User: The site on this gamma-glutamylcyclotransferase from Cerasicoccus mixes aromatic and other nonpolar side chains with acidic loops and a few arginines. How does a minibinder cover the greasy parts while satisfying the polar groups around them?

Target: MLLHAMSSKSQPRVFVYGTLKPGGYYWHRFCEGRVSNILKAKVKGSLFALPLGYPALVTGDGWVQGYLLTLYDEAVLAGFDMLEDYDPDRCSSENEYERVEVSVYFEDGQAAGSAWAYVMELDRVNQQQGVIIANGDWDVDDPDTLPSLC

Starting binder: MTEWQRKQDARYTLKLMRRVIKAKGLGGDYKEVADAIDEKVVNDPLTEEEFEAFMKAAEAWLKEN

Modelled complex:
């Protein structure tokens, strides 16, 4: 245990549900060759389609489908932070998403431990006129399905 | 490149520019320009010509800053 712990590398885990999913627009740019494991998974919450063409996770009741990624290192996580406009040294009001730890579950409901996820407060989702995705699963192949809000 | 893809890339580039603006303490004029472009991307489709012009200017600016 001690020797193993002393030699361990940090491999952050991140739950992704939008453009960073396998097949998503940003997968090749930010994830390909930079992840060591990919598992289908789900988290508690609600998923909204934003008029900007990508989704937002709001923690709470319900289920959101996605993938649990194990990243090679913290540099990969920093890349995700840039894409999601999260900076821990900034006022949260300046961030588009906040990175928080969430409990992750396998498709069969068994606990898969904790991971990072990028979330948005419900008030901010409503201010952007987000639309609930009832099945909790954002379609990477048809990201532009949101009805016009104007 | 689709209209949706142009929107995503433009938004990401604006996020990079905003970080440079903040990190270097650049003036409010830069923020106002970034906000105006962001509002256009939100409300109007970017044509290929508009996108190419924006990306060329943004890349040059990021290289200088």

Reply: It starts by laying its first helix across the site. Binder Trp4 and Gln8 sit against target Tyr25, binder Tyr12 covers target Phe30, Met82 and Leu83, and binder Arg11 and Lys15 pair with target Glu96. All structures here are predicted, and the binding outcomes are computed from them, not measured.

User: Is Gln8→Met expected to increase the binder's affinity?

Reply: No; a large decrease is expected. Methionine still lies against target Tyr25 and Tyr26 and reaches Tyr54, but loses glutamine's hydrogen bond to the target's Leu52 backbone. That bond seems to outweigh both the extra packing and new polar contacts farther along the helix.

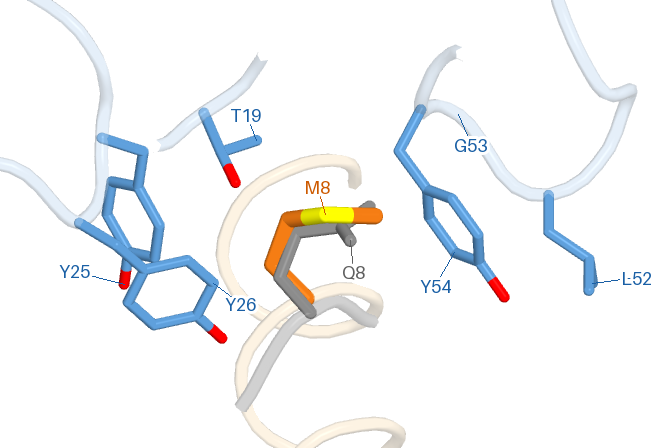
Gln8→Met near target Tyr25, Tyr26 and Leu52, with the old side chain gray, the new one orange and target residues blue. Here and below, any dashes link polar atoms that lie close in one sampled model; some don't hold up in repeat predictions, and the text doesn't count them.

User: Rate Asp9→Val/Arg11→Glu: helps, hurts, or neutral?

Reply: Hurts badly, by prediction, leaving no reliable bound arrangement. Binder Asp9 pairs with target Arg29, and binder Arg11 with target Glu96. Valine removes one charge and glutamate reverses the other, so either could be responsible.

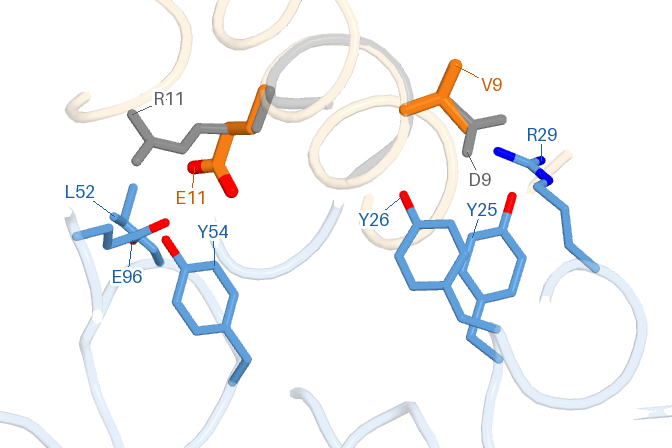
Asp9→Val/Arg11→Glu overlaid on the parent's pose, near target Arg29 and Glu96.

User: Could Glu50→Gly weaken the interaction?

Reply: Unlikely; it is predicted to strengthen it, and this candidate becomes the parent sequence for further mutations. Neither residue at this position in the binder's third helix touches the target consistently, so contacts don't explain the gain.

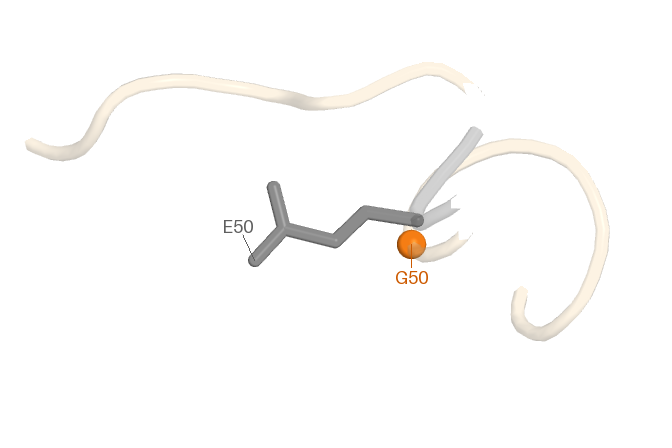
Glu50→Gly, with no target residue close enough to draw.

User: Is Arg19→His expected to raise affinity?

Reply: No; a decrease is expected. On the first helix, histidine keeps the contact with target Met82 but loses arginine's hydrogen bond to the target's Tyr86 backbone. A new salt bridge from binder Arg18 to target Asp85 apparently doesn't compensate.

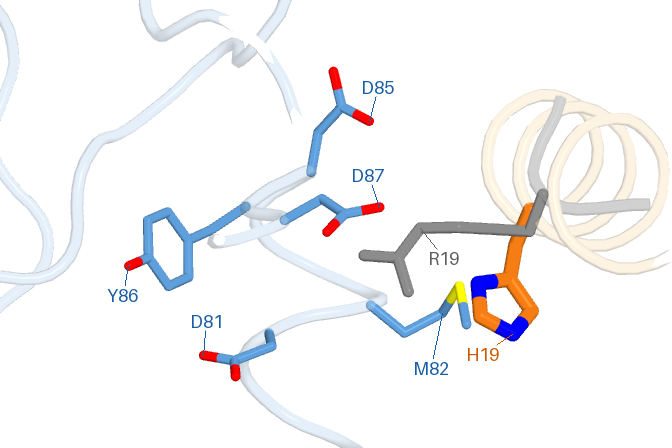
Arg19→His near target Met82 and Tyr86.

User: Does Arg19→Gln/Lys22→Arg help, hurt, or do neither?

Reply: It hurts predicted binding. Glutamine also lacks the bond to target Tyr86. Binder position 22 trades a salt bridge with target Asp87 for contact with target Arg90, bringing like charges together. Both changes may contribute.

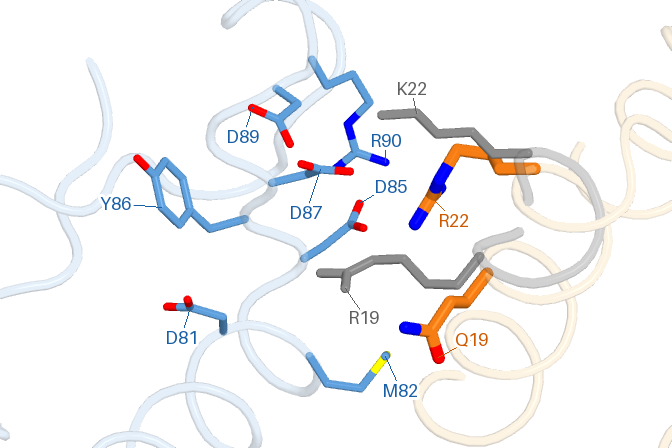
Arg19→Gln/Lys22→Arg near target Tyr86, Asp87 and Arg90.

User: Could Arg19→Gln alone weaken binding?

Reply: Yes, weaker binding is predicted. Glutamine stays against target Met82 and removes a positive charge near target Arg90, but the lost backbone bond to Tyr86 seems to matter more in this parent sequence.

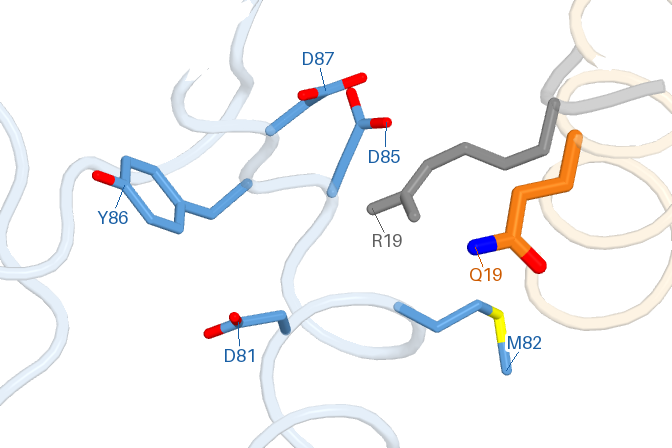
Arg19→Gln near target Met82 and Tyr86.

User: Is Arg19→His/Asp44→Glu expected to increase affinity?

Reply: Yes, an increase is expected, and both mutations enter the parent sequence. Binder His19 again touches only target Met82. Since it fares worse alone, the difference points to Asp44→Glu, at least alongside histidine. That binder loop position has no lasting target contact before or after, so the mechanism is unclear.

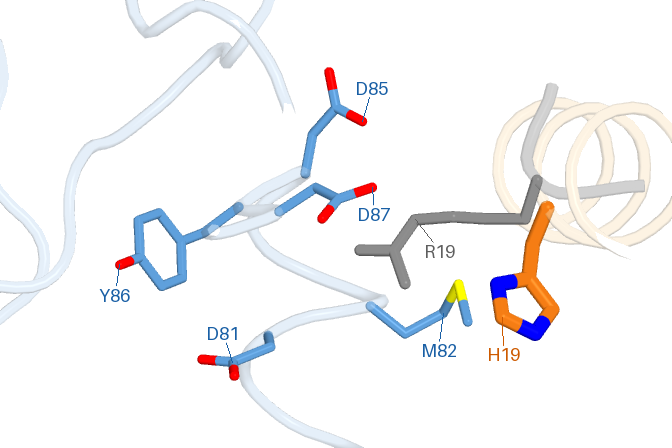
Arg19→His near target Met82, Asp85 and Tyr86.

User: How would you rate Leu16→Arg/Lys22→Phe/Ala34→Val/Glu59→Asp?

Reply: It helps predicted binding, making this candidate the parent sequence. Binder Arg16 rests on target Met82 as leucine does. Binder Phe22 gives up the salt bridge to target Asp87 and lies against that loop's Asp87, Asp89 and Arg90, plausibly offering a broad face without charge repulsion. Binder positions 34 and 59, in the second and third helices, make no persistent contact. Elsewhere, binder Asp9 gains a hydrogen bond to target Tyr26, and binder Lys31 a salt bridge to target Glu94. No single mutation can take the credit.

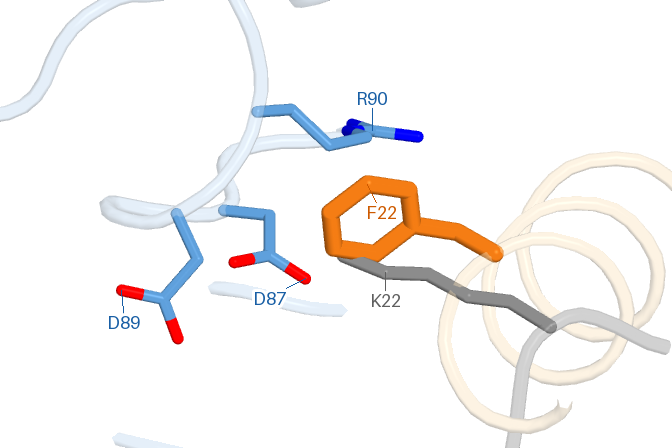
Lys22→Phe near target Asp87, Asp89 and Arg90.

User: Could Gln5→Arg/Asp9→Arg/Arg18→Ile/Lys31→Ile weaken the interaction?

Reply: Yes, severe weakening is predicted, with no dependable pose. In the parent sequence, Gln5 touches target Tyr25, Arg18 grazes target Asp85 and Arg90, and Asp9 and Lys31 pair with target Arg29 and Glu94. Neither pairing can survive, and arginine at 9 may repel Arg29, though the effects can't be separated.

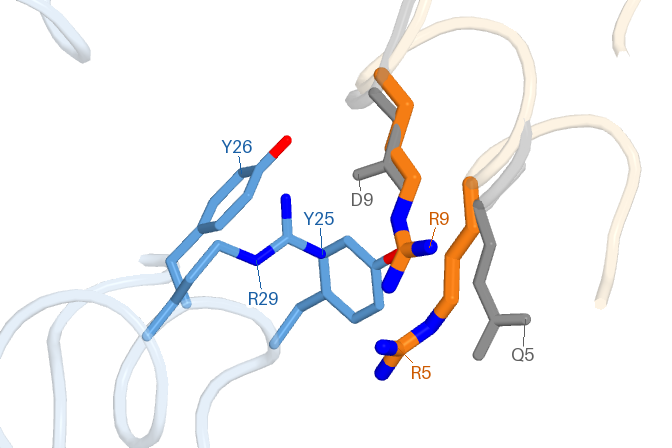
Gln5→Arg/Asp9→Arg overlaid on the parent's pose, near target Tyr25, Tyr26 and Arg29.

User: Is Trp4→Tyr/Gln8→Asp/Lys15→Ser/Phe22→Asn expected to improve affinity?

Reply: No; a steep drop is expected, and the binder's placement becomes uncertain. All four side chains shrink. That threatens the hydrogen bonds from binder Trp4, Gln8 and Lys15 to the target backbone, the lysine's salt bridge to target Glu96, and the phenylalanine's loop packing.

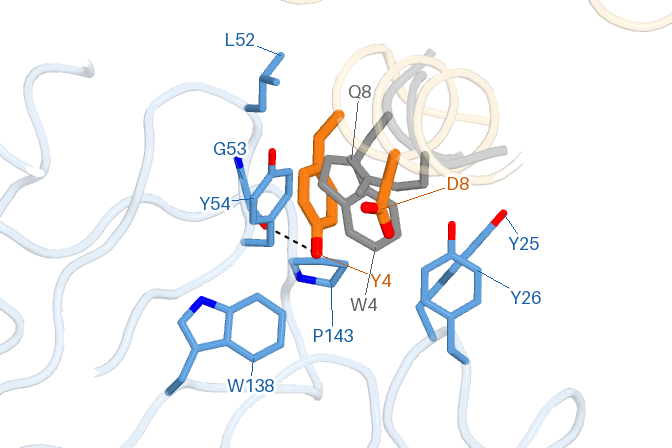
Trp4→Tyr/Gln8→Asp near target Tyr25, Leu52 and Gly53.

User: Rate Gln8→Arg: helps, hurts, or neutral?

Reply: Hurts greatly in the prediction, which yields no trustworthy complex. Glutamine fits against target Tyr25 and Tyr26 while bonding to the Leu52 backbone. Arginine can donate hydrogen bonds too, but its length and charge probably don't suit that space.

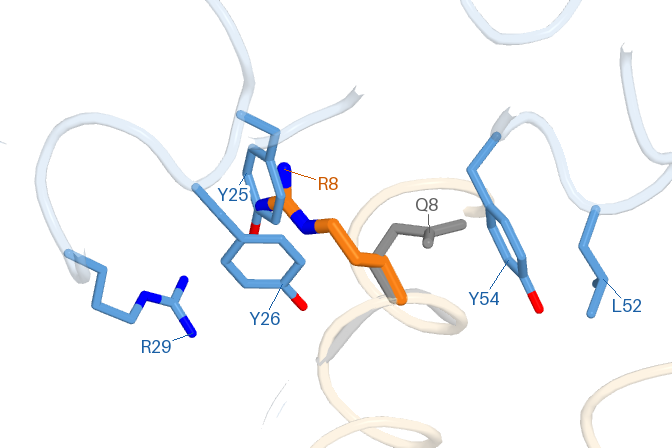
Gln8→Arg overlaid on the parent's pose, near target Tyr25, Tyr26 and Leu52.

User: Could Gln5→Tyr/Lys15→Leu weaken binding?

Reply: Yes, a large loss is predicted, without a settled pose. Leucine cannot replace lysine's hydrogen bond to the target's Leu83 backbone or its salt bridge with Glu96. Tyrosine might also crowd target Tyr25, where binder Gln5 rests.

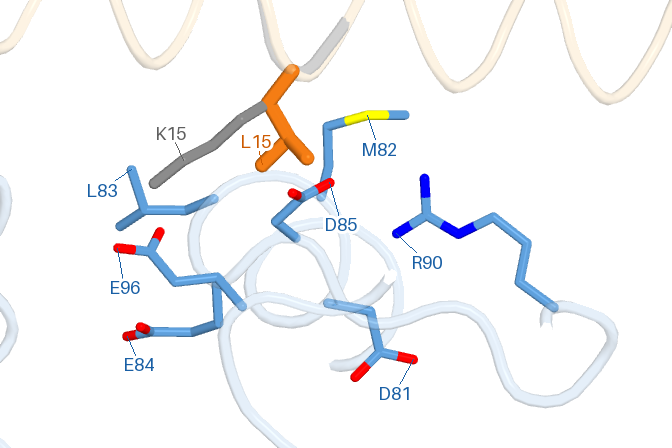
Lys15→Leu overlaid on the parent's pose, near target Leu83, Asp85 and Glu96.

User: Is Asp9→Ser expected to increase affinity?

Reply: No; a large decrease is expected, with no convincing bound position. Aspartate hydrogen-bonds to target Tyr25 and Tyr26 and pairs with Arg29. Serine is polar but shorter and uncharged, so it probably cannot sustain that network.

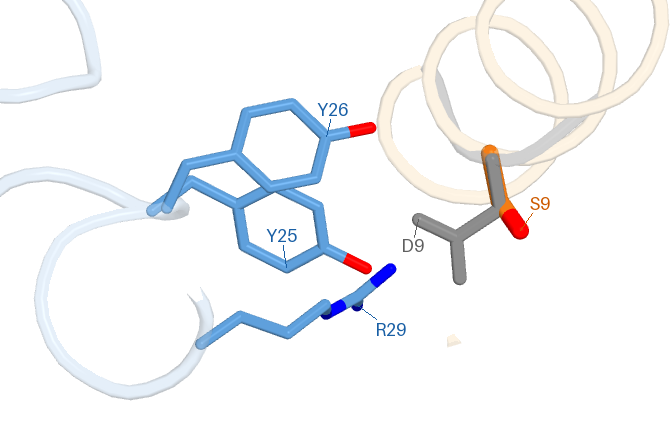
Asp9→Ser overlaid on the parent's pose, near target Tyr25, Tyr26 and Arg29.

User: Is Trp4→Ser helpful, harmful, or neutral?

Reply: Very harmful to predicted binding, and the binder can't be placed reliably. Tryptophan's ring sits among target Thr19, Tyr25, Gly53, Pro143 and Asp144, and hydrogen-bonds to the backbone of Leu52 and Gly53. Serine would leave most of that space empty, likely removing an anchor.

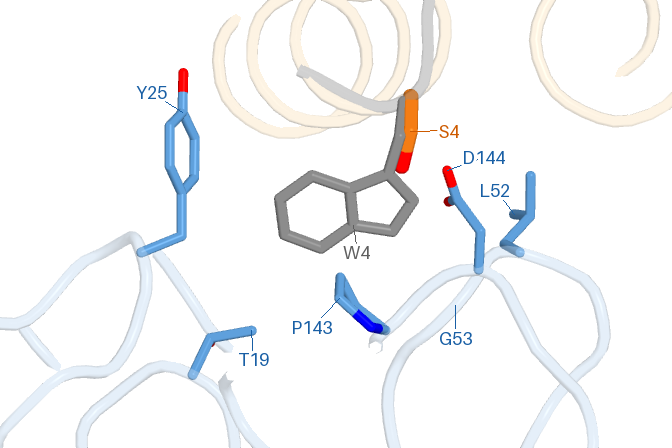
Trp4→Ser overlaid on the parent's pose, near target Tyr25, Gly53 and Pro143.

User: Could Gln8→Met/Arg16→Leu/Phe22→Lys/Gly50→Ala weaken the interaction?

Reply: Yes, it is predicted to. Methionine again forfeits the bond to target Leu52. Binder positions 16 and 22 revert to touching target Met82 and pairing with target Asp87, while position 50 stays off the interface. The links from binder Asp9 to target Tyr26 and binder Lys31 to target Glu94 also vanish, so the cost may be shared.

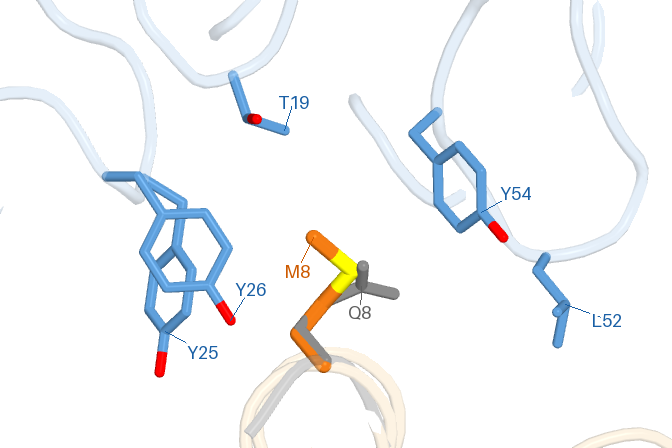
Gln8→Met near target Tyr25, Leu52 and Tyr54.

User: Is Gln5→Met/Arg18→Asn expected to raise affinity?

Reply: No; a sharp fall is expected. Methionine touches target Tyr25 as glutamine does, and asparagine loses only arginine's glancing contact with target Asp85 and Arg90. These small changes don't explain so large an effect.

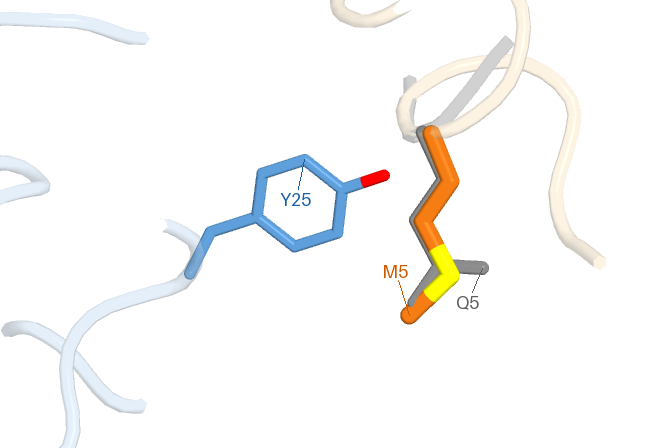
Gln5→Met beside target Tyr25.

User: How would you rate Trp4→Lys/Val42→Lys?

Reply: It hurts predicted binding severely, and no clear pose emerges. Flexible, charged chains replace both the tryptophan ring and the second-helix valine that touches target Leu52. Lost packing and the cost of burying charge are plausible causes.

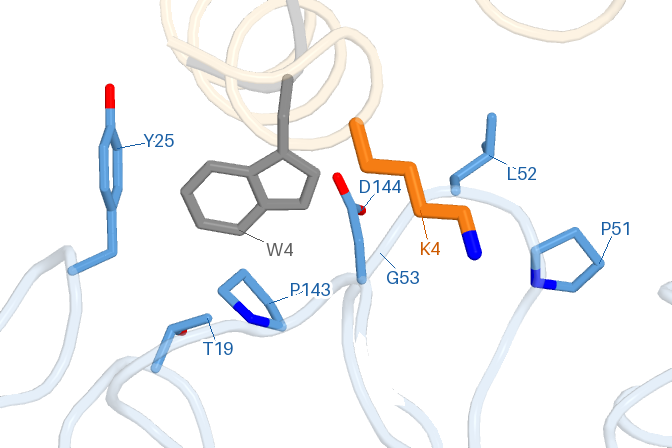
Trp4→Lys near target Tyr25, Leu52 and Pro143.

User: Could Trp4→Tyr/Gln5→Asn weaken binding?

Reply: Yes, much weaker binding is predicted, with the pose left uncertain. Tyrosine is aromatic but may not reproduce tryptophan's breadth or its bonds to target Leu52 and Gly53. The shorter asparagine may also lose contact with target Tyr25.

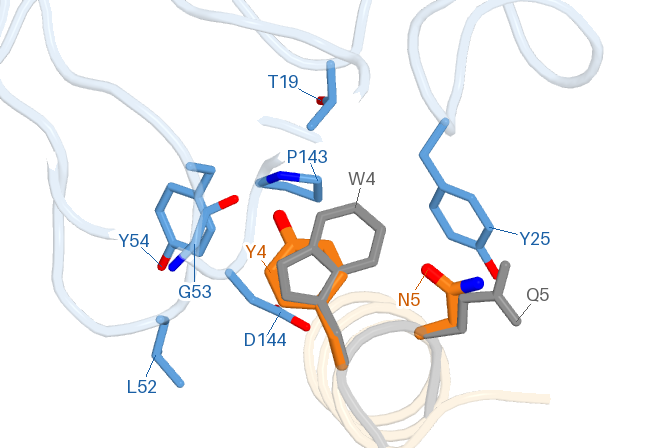
Trp4→Tyr/Gln5→Asn overlaid on the parent's pose, near target Tyr25, Leu52 and Gly53.

User: Which candidate is best overall, and what does this target want?

Reply: The best carries Leu16→Arg/Arg19→His/Lys22→Phe/Ala34→Val/Asp44→Glu/Glu50→Gly/Glu59→Asp. It has a confidently modelled interface and is predicted to bind far better than the starting binder.

Its sequence: MTEWQRKQDARYTLKRMRHVIFAKGLGGDYKEVVDAIDEKVVNEPLTEEGFEAFMKAADAWLKEN

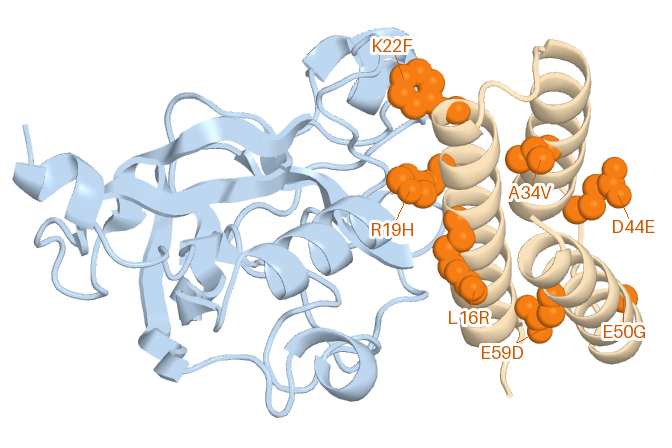
The final complex, with the target pale blue, the binder pale orange and side chains that differ from the start as orange spheres.

The predictions favor keeping the core of the binder's first helix. Single mutations support a large hydrogen-bonding ring at Trp4, a neutral amide at Gln8 to reach the target backbone, and a carboxylate at Asp9 facing the target's tyrosines and Arg29. Positive charges at binder positions 11 and 15, opposite target Glu96, and glutamine at 5 also look worth keeping, though that evidence comes from combined mutations. Binder Tyr12 and Val42 cover nonpolar surface, but neither is tested alone.

There is more latitude at binder positions 16, 19 and 22, where arginine, histidine and phenylalanine are favored in combination with mutations away from the interface. The predictions argue against shrinking Trp4, swapping Gln8 for a greasy or charged side chain, and removing or reversing the charges that face target Arg29 and Glu96.